Student: The target is a putative cell wall hydrolase from a viral metagenome: MLQPGTILADELDDISVAKTIAGEAIGEGYVGMYAVACVIQNRMIKSSMSKRPILRPVEVTRVGFYGKDNKVALRGYLKAKKALLKLVYTLNRLELKDITGGATHFENVEAYGRPRWSKNMIITCKIGRHTFFKIRERS

The starting binder is a nanobody: QVQLQESGGGLVQAGGSLRLSCAASGSTGYIRFMGWYRQAPGKQREFVAISARLRTEYAGSVKGRFTISRDNAKNTVYLQMNSLEPEDTAVYYCNVGTRSALYWGQGTQVTVSA

The predicted pose of the binder on its target:
Amino acid sequence: MLQPGTILADELDDISVAKTIAGEAIGEGYVGMYAVACVIQNRMIKSSMSKRPILRPVEVTRVGFYGKDNKVALRGYLKAKKALLKLVYTLNRLELKDITGGATHFENVEAYGRPRWSKNMIITCKIGRHTFFKIRERS
Amino acid sequence: QVQLQESGGGLVQAGGSLRLSCAASGSTGYIRFMGWYRQAPGKQREFVAISARLRTEYAGSVKGRFTISRDNAKNTVYLQMNSLEPEDTAVYYCNVGTRSALYWGQGTQVTVSA
Repeated sequence: MLQPGTILADELDDISVAKTIAGEAIGEGYVGMYAVACVIQNRMIKSSMSKRPILRPVEVTRVGFYGKDNKVALRGYLKAKKALLKLVYTLNRLELKDITGGATHFENVEAYGRPRWSKNMIITCKIGRHTFFKIRERS
Repeated sequence: QVQLQESGGGLVQAGGSLRLSCAASGSTGYIRFMGWYRQAPGKQREFVAISARLRTEYAGSVKGRFTISRDNAKNTVYLQMNSLEPEDTAVYYCNVGTRSALYWGQGTQVTVSA
């Protein structure tokens, strides 16, 4: 059963996710923003292997994503609104073709150095200024 | 709402095979993933396998022996379980994730005798 206001709440969540993607990667172009969306999707899929699946992309963006609440995010969203909302639509369906090699984390290593949390992670790719990482799995 | 109907459990000797099915019906909307968990007596429910649209994942303990598949036209997920071991004995639960909710089946018992 749909809750009252579900359509509007979904649209606001989609805009929030779009702003987050723009804030993280508008300077990296569409491919960079697509890569960030893939990280969000990979985290959702990985969470579905646990007892508490993350069902909405906006829930992923509430932790560890810092771009959505600044002027860069808003300006980037407004500049690329149509493309970003189309990207979020595909993300909501878990239909992105992952270009990040399974990454669940990323960082602008040139600007901020390699983070401590990445010490035991595998670098999967670099796209724009972002380095992408996944957790090392035990064999 | 969404109703899940599981089938295919039973008793089988070690080394044998079973195929579980789970059909989702009702007001599903877009189904993002369907999957399987299991719970052995005295243990917590654990992940077995998940099928999203473009991706499948398995627990390490079942990889290579179990295969998840999905018929999107019927909103049905299957779990083909081969080379069964006594340690696979559990109640197997189907789950389905939509945009708004996570749904669980009632469970089907799988018992693997030595």

Where do they meet?

Tutor: Numbering runs sequentially along each chain, without an antibody scheme. The binder's F33, F47 and I50 cover a largely nonpolar target patch comprising S48, M49, P53 and L55. CDR1 and CDR2 meet the target's N92 to E95 stretch, while R99 in CDR3 reaches its D10 and D14. All structures here are computed, and every statement about binding rests on a predicted score rather than a measurement.

Student: The starting design is our incumbent, the best so far. What does Y30F in CDR1 do?

Tutor: Predicted binding is essentially unchanged, so Y30 stays. Phenylalanine still rests against target R93 but lacks the hydroxyl that hydrogen-bonds to target E95. Meanwhile, binder R53 gains a salt bridge to E95 and approaches the like-charged R93. These changes may offset one another.

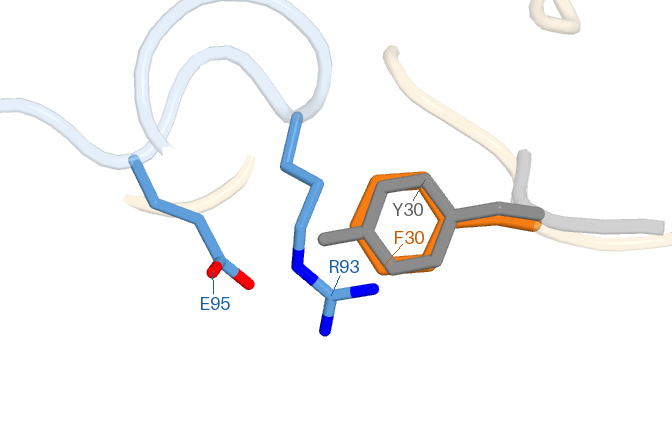
Y30F beside target R93 and E95, with the old side chain gray, the new one orange and target residues blue. Throughout, dashed lines are the polar contacts of just the one model drawn; some don't hold up in repeat predictions, and the text doesn't count them.

Student: And A52Q in CDR2?

Tutor: Predicted binding is weaker, and alanine remains. It only grazes target L94, whereas glutamine lies against target I45 and hydrogen-bonds to S48. The added contacts don't explain the loss, though removing water from a polar amide may cost more than they return.

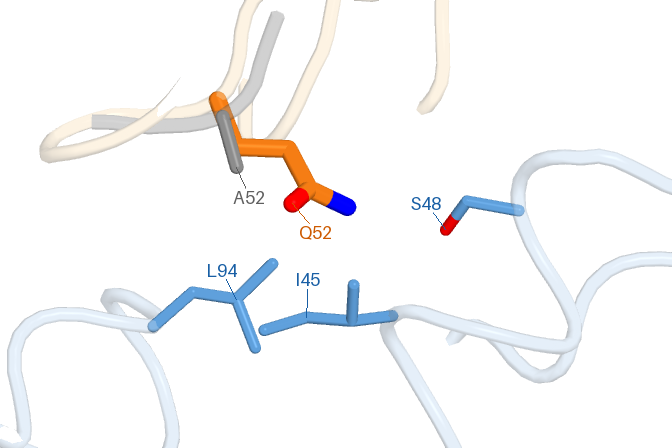
A52Q with target I45, S48 and L94.

Student: What about R55F in the same loop?

Tutor: This variant is about level by the score and isn't kept. Arginine hydrogen-bonds to target N42 and touches I45. Phenylalanine loses the bond, retains I45 and adds target L94, apparently an even trade of polar for hydrophobic contact. Binder R53 again pairs with target E95 while nearing R93.

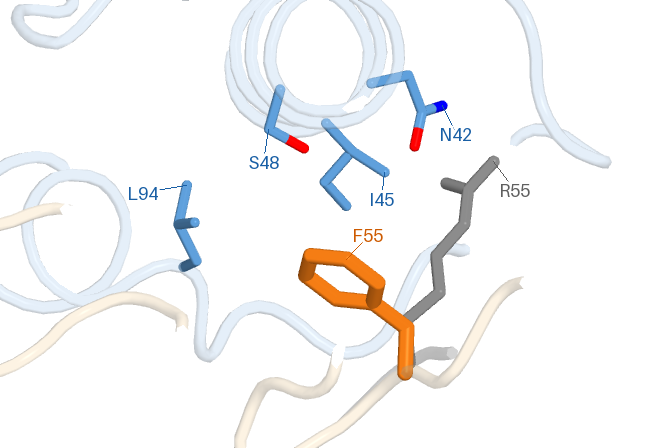
R55F with target N42, I45, S48 and L94.

Student: How does R53A, also in CDR2, fare?

Tutor: Predicted binding is improved, making this the incumbent. Alanine preserves arginine's contact with target E95, and binder Y30 gains a hydrogen bond to the backbone of target R93. Removing a positive charge near R93 plausibly lets the loops settle more comfortably.

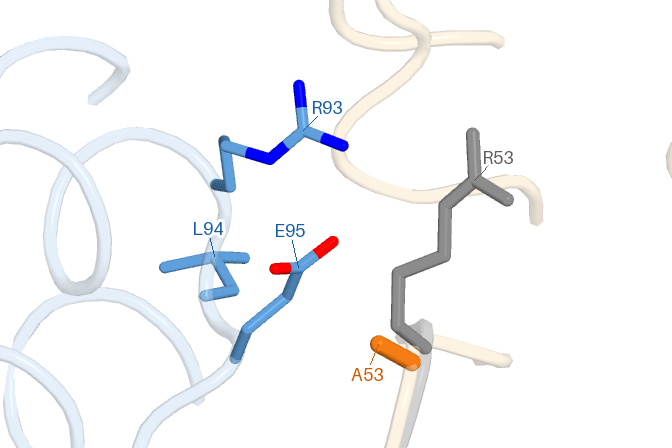
R53A with target R93, L94 and E95.

Student: Back in CDR1, what happens with Y30N?

Tutor: It is expected to enhance affinity and is carried forward. Tyrosine's packing and hydrogen bonds with target R93 and E95 disappear, and asparagine finds no lasting partner. Binder R32 now leans on target R93 but loses hydrogen bonds to the L55 backbone and N92 side chain, while binder R99 picks up target R56. These contacts don't readily account for the gain.

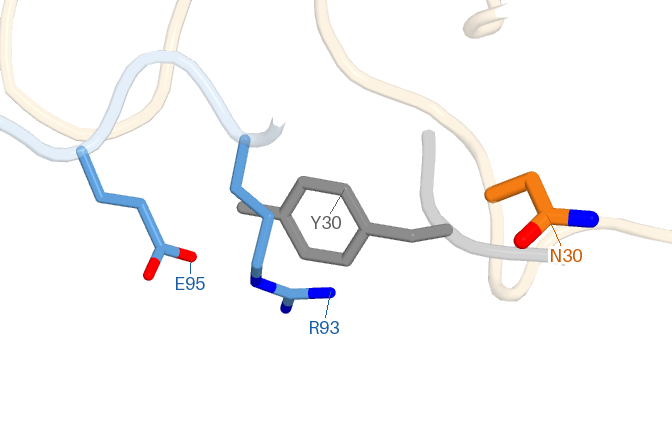
Y30N with target R93 and E95.

Student: What does L102Q do in CDR3?

Tutor: Predicted binding is reduced, so leucine stays. Both side chains sit against target P53, but its nonpolar ring probably suits leucine better than an amide. Binder R99 also loses its packing against target R56, leaving their positive charges close together.

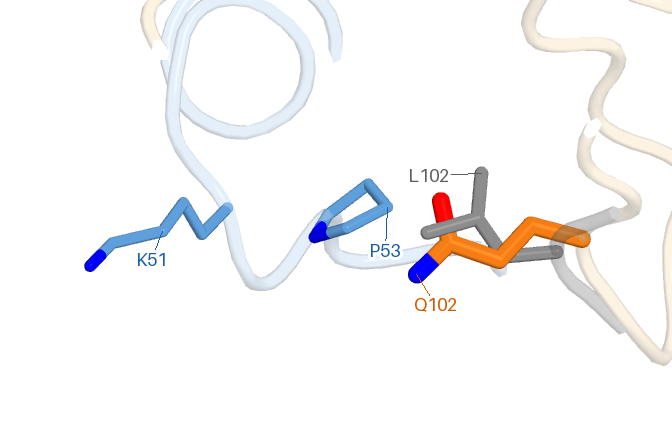
L102Q with target K51 and P53.

Student: And T98I in that loop?

Tutor: It is inferior by the score and is dropped. Threonine and isoleucine both merely brush target L55, so the contacts offer no explanation.

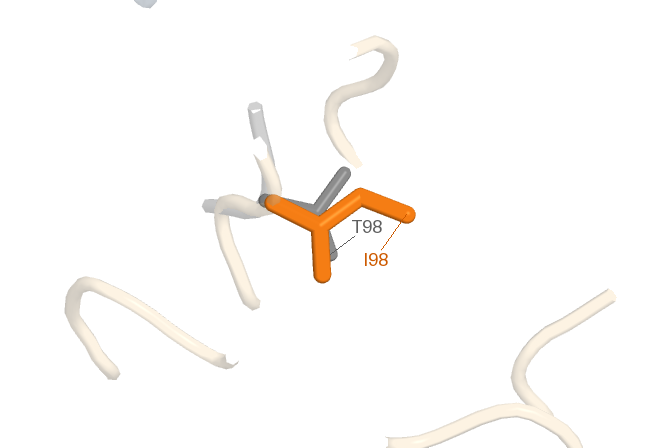
T98I, with no target residue close enough to draw.

Student: What about S100T, two positions along?

Tutor: Predicted binding is weaker, and serine is retained. Serine lightly touches target L55 and R56, while threonine grazes only L55. Its extra methyl group might disturb the loop, but such faint contacts settle little.

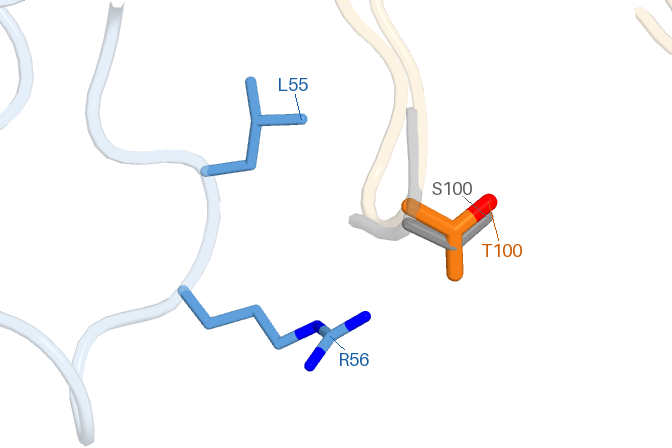
S100T with target L55 and R56.

Student: How does R32Q in CDR1 compare?

Tutor: Predicted binding is stronger, so it joins R53A and Y30N in the incumbent. Arginine places its positive charge beside target R93. Neutral glutamine keeps the contact with target L94 and the hydrogen bond to the N92 backbone, and adds one to the L55 backbone. The binder's G29 backbone also bonds to R93, although R99 loses its bond to N92. Relieving repulsion while satisfying backbone groups is a likely explanation.

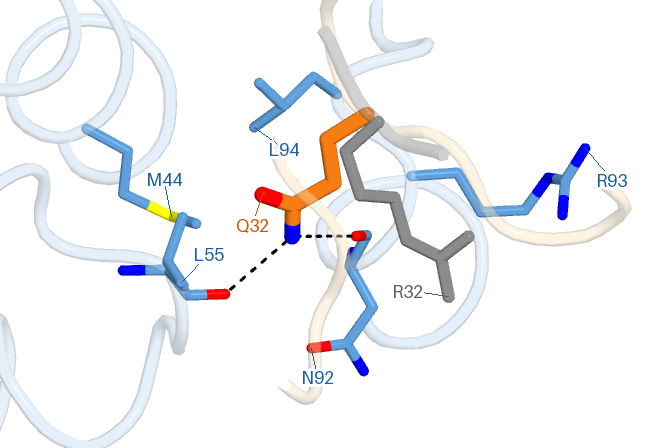
R32Q with target M44, L55, N92, R93 and L94.

Student: What comes of A101G in CDR3?

Tutor: Predicted binding is about unchanged, and the incumbent stands. Either residue only skims target L55, suggesting the methyl group contributes little. A new hydrogen bond from binder N30 to target R93 brings no evident advantage.

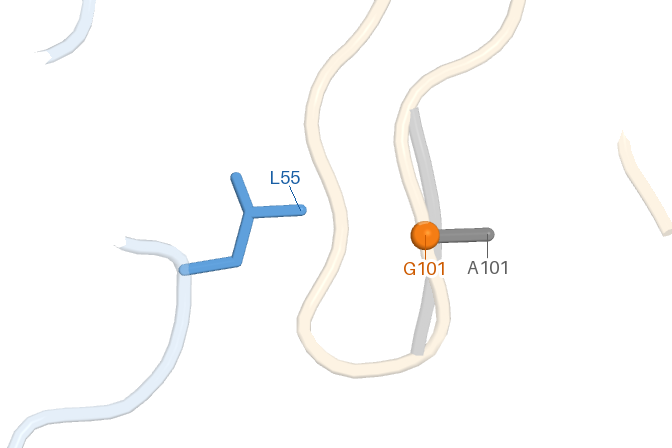
A101G with target L55.

Student: And G97H, near the start of CDR3?

Tutor: Predicted binding is greatly reduced, so glycine stays. Histidine presses against target L55, which glycine scarcely reaches. Binder R99 regains its bond to target N92, but the binder loses G29's bond to R93, Q32's bond to the L55 backbone and F33's contact with P53. The added bulk seems to push neighboring residues off the target.

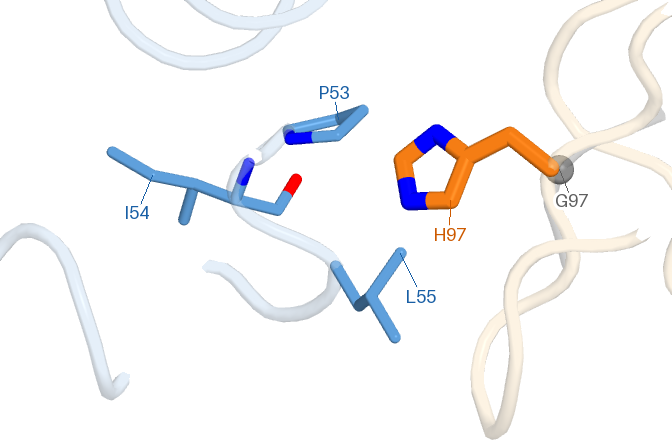
G97H with target P53, I54 and L55.

Student: What if CDR3 takes G97F and R99K together?

Tutor: That variant is far inferior by the score and is discarded. In the incumbent, G97 lies just by target L55, and R99 forms salt bridges with target D10 and D14. The variant cannot be placed reliably, so its contacts are unknown. Crowding at 97 would fit the histidine result, but the two substitutions' effects cannot be separated.

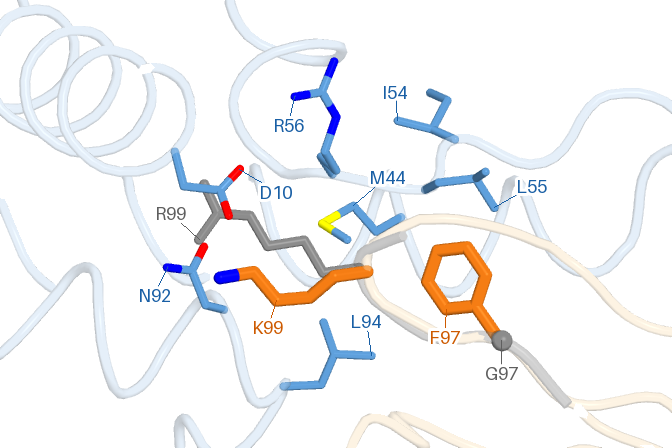
G97F and R99K with target D10, M44, I54, L55, R56, N92 and L94.

Student: How about N30Y in CDR1 with A52L in CDR2?

Tutor: Together they are expected to enhance affinity, and both enter the incumbent. Where asparagine hardly reaches target R93, tyrosine lies along it and hydrogen-bonds to its backbone and to E95. Leucine meets the hydrophobic target I45, where alanine has no stable contact. Binder I50 gains target M49, L54 replaces A53 against E95, Y37 shifts a backbone bond from target S48 to M49, and G29 loses its bond to R93. Neither substitution earns the credit alone, especially as asparagine is favored over tyrosine in the earlier background.

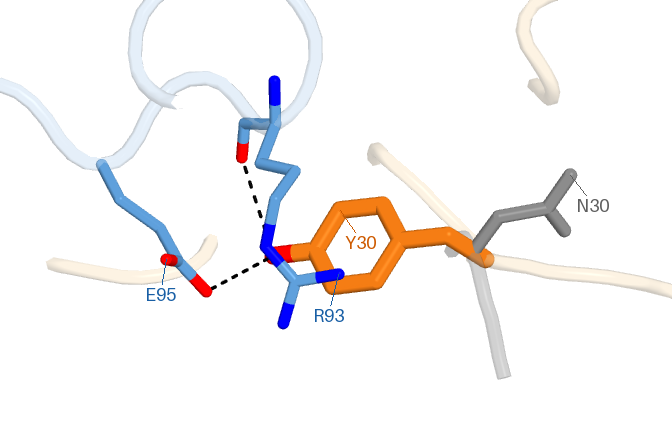
N30Y with target R93 and E95.

Student: What does T98L do in CDR3?

Tutor: It leaves predicted binding practically unchanged, so threonine remains. Leucine, like threonine, makes only glancing contact with target L55. The contacts don't show why it is tolerated when isoleucine is not.

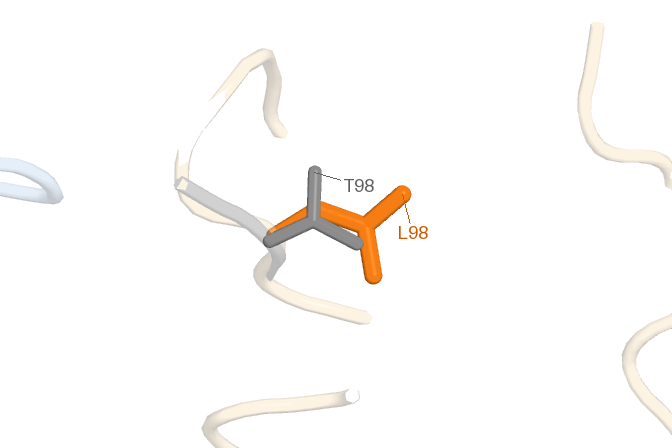
T98L, with no target residue near enough to show.

Student: And R99M next door?

Tutor: This substitution is expected to reduce affinity and is rejected. Arginine forms salt bridges with target D10 and D14, hydrogen-bonds to N92 and the D10 backbone, and lies against D10 and R56. Methionine only rests on N92. Losing the charge pairing with this acidic helix is the probable cost.

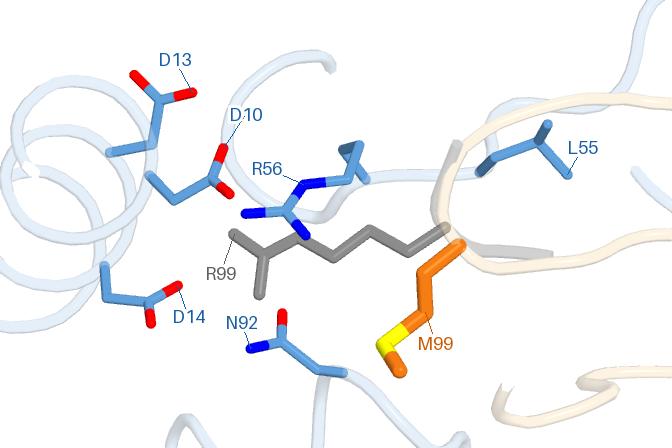
R99M with target D10, D13, D14, L55, R56 and N92.

Student: Which design is best overall?

Tutor: The incumbent carrying R32Q, A52L and R53A, with position 30 back to tyrosine: QVQLQESGGGLVQAGGSLRLSCAASGSTGYIQFMGWYRQAPGKQREFVAISLALRTEYAGSVKGRFTISRDNAKNTVYLQMNSLEPEDTAVYYCNVGTRSALYWGQGTQVTVSA

Its predicted binding is far stronger than the starting design's, and its interface is modelled with confidence.

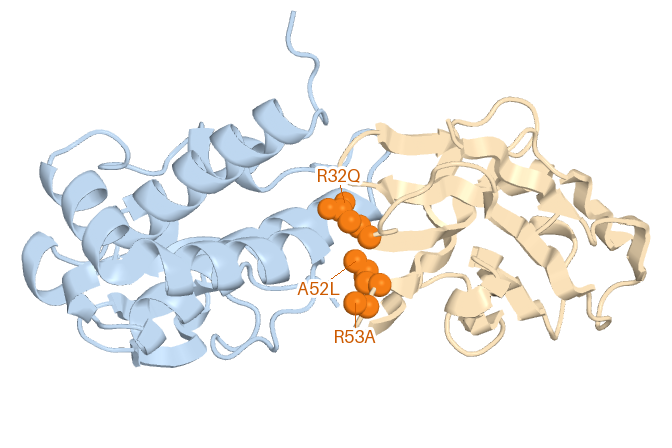
The final complex, with the target pale blue, the binder pale orange and the R32Q, A52L and R53A side chains as orange spheres.

Student: So what does this target want from a binder?

Tutor: The predictions favor arginine at binder position 99, facing target D10 and D14, but neutral residues near target R93: glutamine at 32 for backbone hydrogen bonds and alanine at 53. They favor hydrophobic L102 against target P53. The best design also covers that patch with F33, F47 and I50, while Y37 bonds to the target backbone. Binder L52 against target I45 and Y30 against R93 and E95 are supported as a pair.

They disfavor bulk in place of binder G97, glutamine at 52 or 102, isoleucine at 98, threonine at 100 and methionine at 99. Extra contacts alone don't ensure stronger predicted binding. The favored side chains appear to match the local charge and leave their neighbors room to fit.